We begin with an 89-residue helical minibinder and its target, a CBS domain-containing protein from Paenibacillus.

Here is the target: MTTIFRTDFLAGPMNAHQLSTDPTPHLSEVLQFAPSIRSSQTCRETIRVMFSYPDSPCIVVCDKKEQPIGLVMCERFYLRVCSRIGRDSFYNDPISKLMSQHFLTADINDSFAKIAAAANNRPPGMRNDCVILTNNGRFTGIIQASDLNRML

And here is the starting binder: DPEDRAIELFFELFDRLARRLEAARRQGGDGARAFYAPFLSPDIRELFDEFLDRLAEQFADTPAARQVFRNAKRFMRRFYRQQLRRLAQ

Modelled complex:
Amino acid sequence: MTTIFRTDFLAGPMNAHQLSTDPTPHLSEVLQFAPSIRSSQTCRETIRVMFSYPDSPCIVVCDKKEQPIGLVMCERFYLRVCSRIGRDSFYNDPISKLMSQHFLTADINDSFAKIAAAANNRPPGMRNDCVILTNNGRFTGIIQASDLNRML
Amino acid sequence: DPEDRAIELFFELFDRLARRLEAARRQGGDGARAFYAPFLSPDIRELFDEFLDRLAEQFADTPAARQVFRNAKRFMRRFYRQQLRRLAQ
């Protein structure tokens, strides 16, 4: 019944930049899956998504056109909802109340170096946030900040 | 529905663990981060993993609930590592 689940079989067995004549890696080489949800879904529903995708660092909030409108970093979200007081405060609230509206997006065709620089230029509290990757404005996946820095 | 009950039980048992750890910390610990501090102790992480294993055993007859507990363990191991890395910085 949910529109948020995608199985993403990201290929990672090959070091693509060792096989390429292009000296710069492409963003597709560090793209990984993250689930998406709608802003009206509750924090309770978001917890369920978080536990359904335990390896994902984040959940992306999208509109009807699959455009990213919010970011839920699972570490910070868990801290807000893991206590009884936090759950009582937010459980039935829409995720739009807790999601971050301050996130970096990148198009799949953007320069790796440009996006890595933009990610590192974020305020210290956001520097480790996932970067949301799009294809023509539609959500496609995420990039972990560590993966941007590792490839430099 | 069995997944929701498994998640609720996970949070209930985690709250119980946190209360027991809070009591132990009153003997000399910083009280401000009581729920968070247990993830810094190897002994407490081992106890937490034991509780999750016992929860999985209690739900052994429902595949959906077993999967929720396996996923919760994986999530919490990632969460532990992230918190420890953050505190090391």
């Amino acid at each position: 019944m949910t529109t948020i689940f995608r199985t993403d079989f990201l290929a990672g067995p090959m070091n693509a930049h060792q096989l390429s004549t292009d000296p710069t890696p492409h963003l597709s080489e560090v793209l990984q899956f993250a689930p998406s949800i709608r802003s009206s879904q509750t924090c309770r529903e978001t917890i369920r998504v978080m536990f359904s995708y335990p390896d994902s660092p984040c959940i992306v909030v999208c509109d009807k056109k699959e455009q990213p409108i919010g970011l839920v970093m699972c570490e910070r979200f868990y801290l807000r909802v893991c206590s009884r007081i936090g759950r009582d405060s937010f459980y039935n609230d829409p995720i739009s109340k807790l999601m971050s509206q301050h996130f970096l997006t990148a198009d799949i065709n953007d320069s790796f170096a440009k996006i890595a620089a933009a990610a590192n230029n974020r305020p210290p509290g956001m520097r480790n946030d996932c970067v949301i990757l799009t294809n023509n404005g539609r959500f496609t996946g995420i990039i972990q900040a560590s993966d941007l820095n590792r490839m430099l | 529905d069995p997944e929701d009950r498994a998640i609720e039980l996970f949070f209930e048992l985690f709250d119980r663990l946190a209360r027991r750890l809070e009591a132990a910390r009153r003997q000399g610990g910083d009280g401000a981060r009581a729920f968070y501090a247990p993830f810094l102790s190897p002994d407490i992480r081992e106890l937490f993993d034991e509780f999750l294993d016992r929860l999985a055993e209690q739900f052994a007859d429902t595949p959906a609930a077993r999967q929720v507990f396996r996923n919760a363990k994986r999530f919490m191991r990632r969460f532990y590592r992230q918190q420890l890395r953050r505190l090391a910085q």

The structures and binding effects you are about to meet may be plausible, but all are computed, and none has been measured.

The binder rests on the target through helices 1 and 4. From helix 1, Ile7, Phe10 and Phe11 gather around the target's Phe51, while Glu3 and Asp4 pair with the target's Arg48, and Asp4 also with Arg44. From helix 4, Phe75, Met76 and Phe79 cover the target's Tyr78. Along that same helix, Asn71 hydrogen-bonds to the target's backbone, Arg74 and Arg78 meet its Asp55, and Gln83 and Arg86 reach its Glu75.

Each candidate is made from the best design so far, which we call the parent, and is compared with it.

## Candidate 1: F10L

When you put F10L into the binder, predicted affinity for the target falls sharply. In the parent, Phe10 of helix 1 lies against the target's Phe51. With leucine there, the complex cannot be placed with confidence, so we have no new contacts to read. Leucine is still hydrophobic, which suggests that the reach or flat face of the ring matters. We keep the parent.

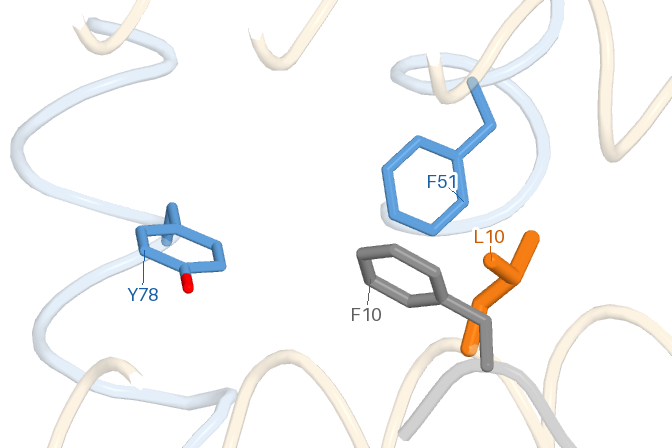
F10L is shown beside the target's Phe51 and Tyr78, with the old side chain gray, the new one orange and target residues blue. Here and below, any dashes link polar atoms that lie close in one sampled model; only those that persist from model to model count as bonds in the text.

## Candidate 2: E57A

For the binder in complex with the target, E57A is predicted to be an affinity-neutral change. Position 57 is on helix 3, and neither glutamate nor alanine keeps a steady hold on the target from there. Elsewhere, the binder's Ala72 now touches the target's Phe51, with no evident benefit. The mutation is not carried forward.

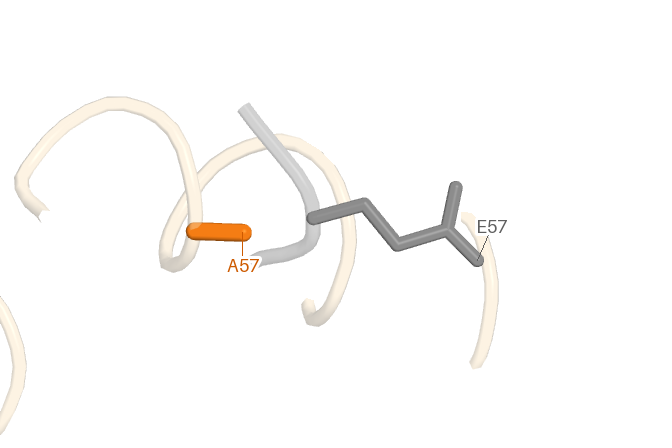
E57A is shown with no target residue close enough to draw.

## Candidate 3: N71T

Versus the parent, N71T is predicted to bind far worse. Asn71, on helix 4, hydrogen-bonds to the backbone of the target's Phe51 and rests against Pro54. The threonine variant yields no trustworthy pose. Threonine is polar too, but it is shorter and branches close to the main chain, so it probably cannot stand in for the amide. Asn71 stays.

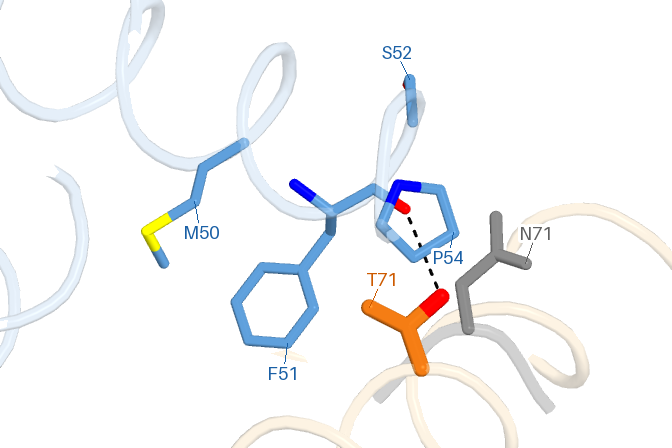
N71T is shown near the target's Met50, Phe51, Ser52 and Pro54.

## Candidate 4: A72V

When you put A72V into the binder, predicted affinity rises. The parent's Ala72, on helix 4, has no consistent contact with the target, whereas valine reaches its Phe51. The added methyl groups plausibly fill spare room beside that ring and bury more hydrophobic surface. This candidate becomes the parent.

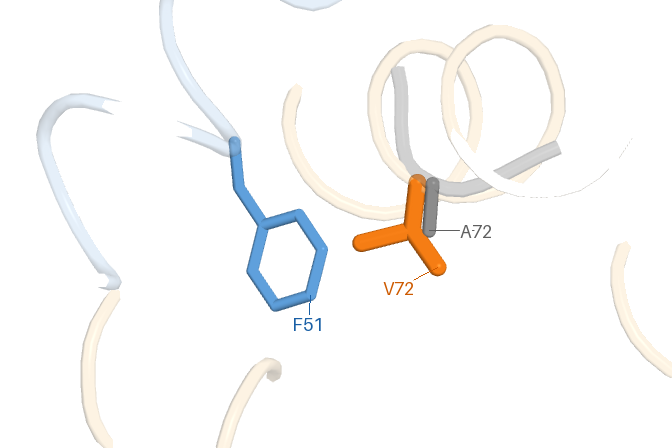
A72V is shown next to the target's Phe51.

## Candidate 5: F11D

For the complex, F11D is computed to be a strongly affinity-reducing change. Phe11 of helix 1 nestles among the target's Ile47, Phe51, Cys82 and Arg87. Aspartate gives up that packing and hydrogen-bonds to the target's Tyr78 and Tyr91 instead. The binder's Ala18 and Gln83 also pick up contacts, but these gains do not make up the loss. The likely lesson is that a small, charged group is costly to bury in a hollow suited to a ring. We hold on to Phe11.

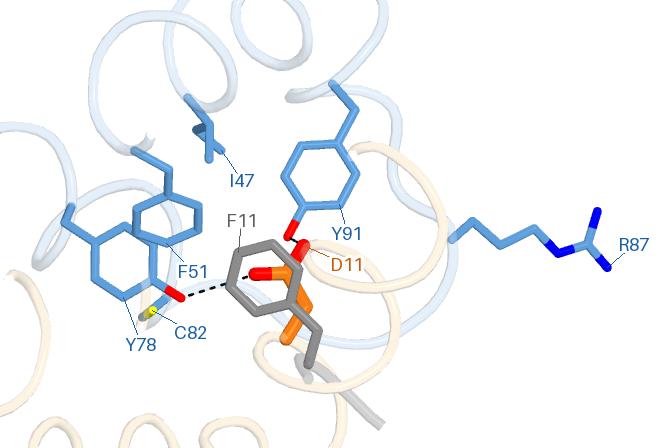
F11D is shown among the target's Ile47, Phe51, Tyr78, Cys82, Arg87 and Tyr91.

## Candidate 6: F79V

Versus the parent, F79V is expected to bind worse. Phe79 extends from helix 4 across the target's Glu75, Tyr78 and Leu79, while valine only grazes Glu75. On helix 1, Asp15 gains a hydrogen bond to the backbone of the target's Arg84, and Ala18 settles against the target's Cys82 and Ser83. Even so, valine seems too short to replace the cover that the ring provides. The parent stands.

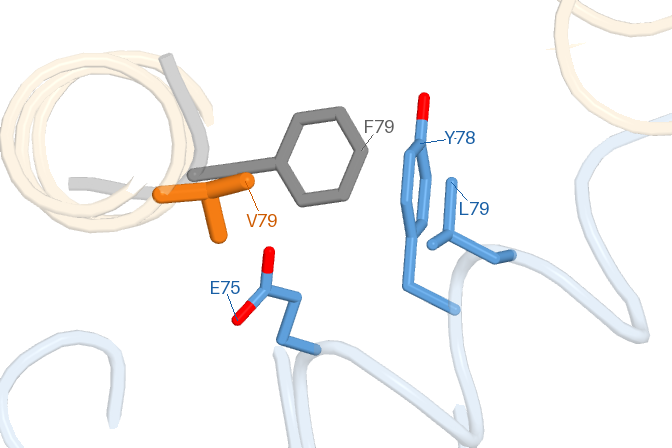
F79V is shown facing the target's Glu75, Tyr78 and Leu79.

## Candidate 7: A18N and Q82T

When you put A18N and Q82T into the binder together, predicted affinity goes up. On helix 1, Ala18 has no steady partner, but asparagine hydrogen-bonds to the target's Tyr78 and to the backbone of its Cys82, and packs against that cysteine. On helix 4, Gln82 leans on the target's Glu75, which threonine scarcely reaches. The binder's Arg25 also comes to rest on the target's Leu79.

An amide can both donate and accept hydrogen bonds, so Asn18 is a tempting explanation. But the mutations arrive together, and we cannot divide the credit. Both go into the new parent.

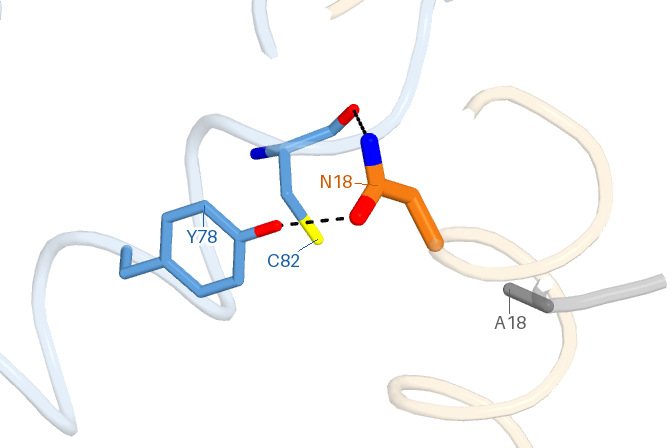
A18N is shown near the target's Tyr78 and Cys82, with the old binder laid onto the new pose.

## Candidate 8: F75L

In the modelled complex, F75L is a severely affinity-reducing change. Phe75 sits on helix 4, its ring touching the target's Met50, Phe51, Pro54 and Tyr78. With leucine, no reliable binding arrangement emerges. We can infer that it takes a broad side chain to span these residues, and that being hydrophobic is not enough. Phe75 remains.

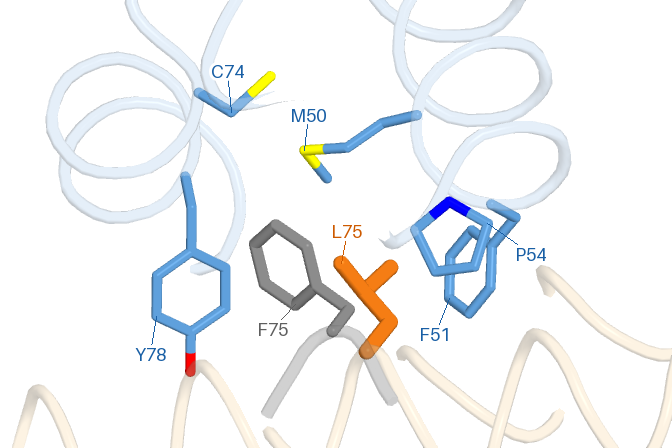
F75L is shown with the target's Met50, Phe51, Pro54, Cys74 and Tyr78.

## Candidate 9: N71L

Versus the parent, N71L binds worse in the prediction. Leucine keeps the asparagine's contact with the target's Pro54 but cannot hydrogen-bond to the backbone of Phe51. The binder's Asn18 also loses its packing on the target's Cys82. Take this alongside threonine, and position 71 appears to need both reach and a hydrogen-bonding tip, which asparagine combines. The parent is unchanged.

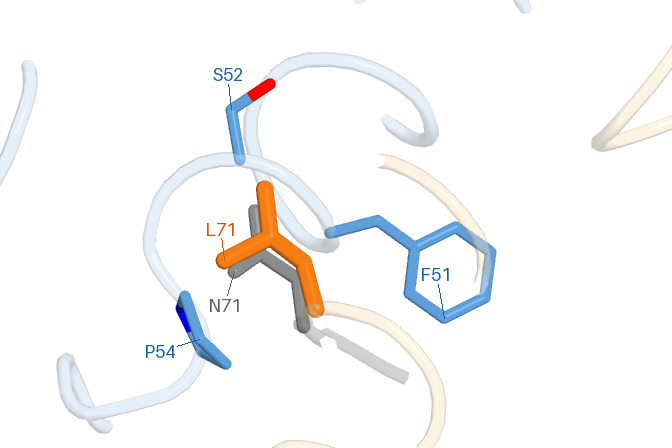
N71L is shown beside the target's Phe51, Ser52 and Pro54.

## Candidate 10: D1V

When you put D1V into the binder, computed affinity falls. In the current parent, Asp1, in the loop leading into helix 1, forms a salt bridge with the target's Arg48. Valine can only lean against that arginine. The binder's Glu3 also loses its bridge to Arg48, and Asp4 its bridge to the target's Arg44. These acids seem to work as a group against a positive patch, so we keep Asp1.

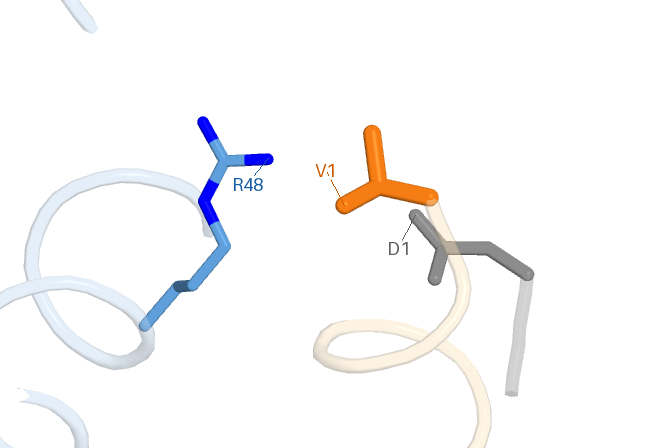
D1V is shown next to the target's Arg48.

## Candidate 11: L21F and Q83L

For the complex, L21F with Q83L is predicted to reduce affinity greatly. Leu21, on helix 1, just brushes the target's Tyr78 and Leu79, and phenylalanine does no more than brush its Cys82. Gln83, on helix 4, hydrogen-bonds to and packs on the target's Glu75, while leucine finds no lasting partner.

The whole pose shifts. Some contacts form, including the binder's Tyr36 with the target's Leu79, but Phe11 slips off the target's Phe51 and Cys82, and Asp4 loses its salt bridge to Arg44. Added bulk, the lost hydrogen bond or both could be responsible. Neither mutation is kept.

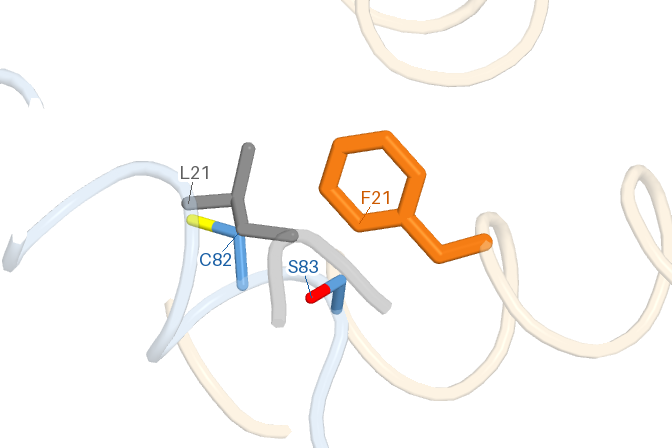
L21F is shown near the target's Cys82 and Ser83, with the old binder laid onto the new pose.

## Candidate 12: I7E

Versus the parent, I7E is predicted to bind much worse. Ile7, on helix 1, packs against the target's Arg48 and Phe51. Glutamate instead makes salt bridges with the target's Arg44 and Arg48 and a hydrogen bond to its Tyr91.

That sounds attractive, but look at the neighbors. The binder's Phe11 leaves Phe51 and picks up Tyr91, and Asp1 loses its bridge to Arg48. The new charge pairs apparently cannot repay the disturbed packing around Phe51. We stay with isoleucine.

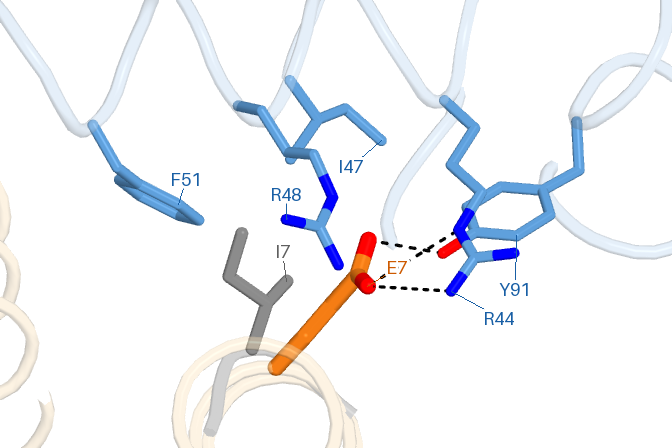
I7E is shown among the target's Arg44, Ile47, Arg48, Phe51 and Tyr91.

## Candidate 13: R78H

When you put R78H into the binder, predicted affinity increases. In the parent, Arg78 of helix 4 lies against the target's Asp55 and Pro57, while histidine makes a hydrogen bond to Asp55. Elsewhere, the binder's Asn18, Glu22 and Thr82 gain packing on the target's Tyr78, Leu79 and Glu75, respectively. A shorter, less flexible side chain may engage the aspartate more neatly and let both helices settle. This is our new parent.

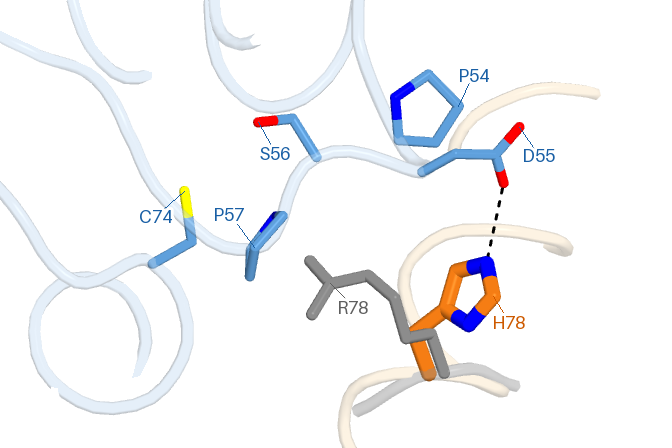
R78H is shown beside the target's Pro54, Asp55, Ser56, Pro57 and Cys74.

## Candidate 14: F79V

For the complex with this newer parent, F79V is computed to be a strongly affinity-reducing change. Valine packs on the target's Glu75 but gives up the ring's contacts with Tyr78 and Leu79. The binder's Arg86 is no longer close to the target's Arg76, which should ease repulsion, yet this does not rescue the candidate. The contacts do not explain why the penalty is larger this time, but both results point to a need for the ring. We keep Phe79.

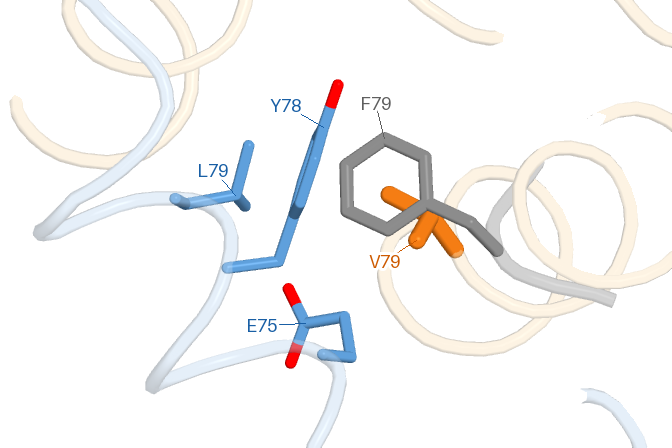
F79V is shown with the target's Glu75, Tyr78 and Leu79.

## Candidate 15: I7L

Versus the parent, I7L is expected to bind far worse. Leucine touches the target's Arg48 and Phe51 just as isoleucine does, so its own contacts do not explain the drop. Around it, though, the binder's Phe10, Phe11 and Asn18 lose their packing on the target's Phe51, Tyr78 and Cys82, respectively. New contacts from Asp15 and Arg74 do not compensate, and the binder's Arg19 comes near the like charge of the target's Arg84. As with glutamate, the neighbors are unsettled, suggesting that isoleucine's particular shape helps seat helix 1. The parent stays.

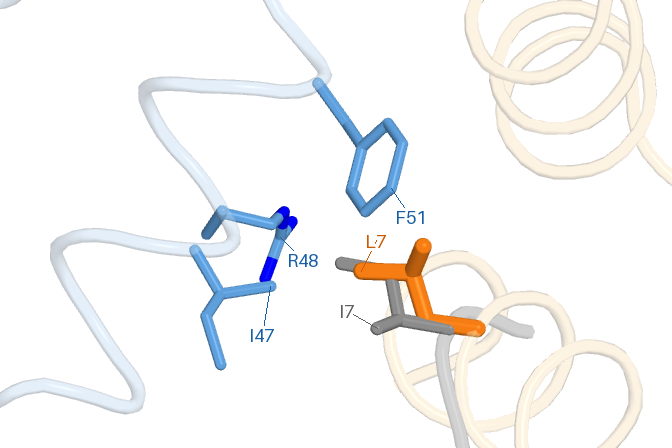
I7L is shown near the target's Ile47, Arg48 and Phe51.

## The resulting design

The best design overall is candidate 13, which carries A18N, A72V, R78H and Q82T. It is predicted to bind far better than the starting binder, and its interface is modelled with confidence.

Here is its sequence: DPEDRAIELFFELFDRLNRRLEAARRQGGDGARAFYAPFLSPDIRELFDEFLDRLAEQFADTPAARQVFRNVKRFMRHFYRTQLRRLAQ

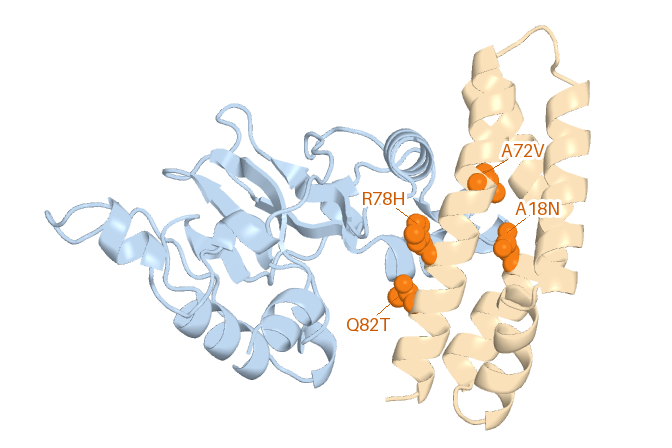
The whole final complex is shown with the target pale blue, the binder pale orange and the side chains that differ from the start as orange spheres.

So what does this target want? The predictions favor a closely fitted hydrophobic center over its Phe51 and Tyr78. On the binder, that means phenylalanine at positions 10, 11, 75 and 79, isoleucine at 7, and valine filling the space at 72.

Around that center, they favor well-placed polar groups: Asn71 for the backbone of the target's Phe51, His78 for its Asp55, and an acidic start to the chain, including Asp1, for its Arg44 and Arg48. Asn18 and Thr82 are favored as a pair, with the asparagine meeting the target's Tyr78 and Cys82.

They argue against shrinking the central rings, putting charges at binder positions 7 or 11, trading polar contacts for hydrophobic ones at 1 or 71, and combining Phe21 with Leu83. Above all, a new contact is only worth having if the packing around it survives, and here even swapping isoleucine for leucine is predicted to upset it.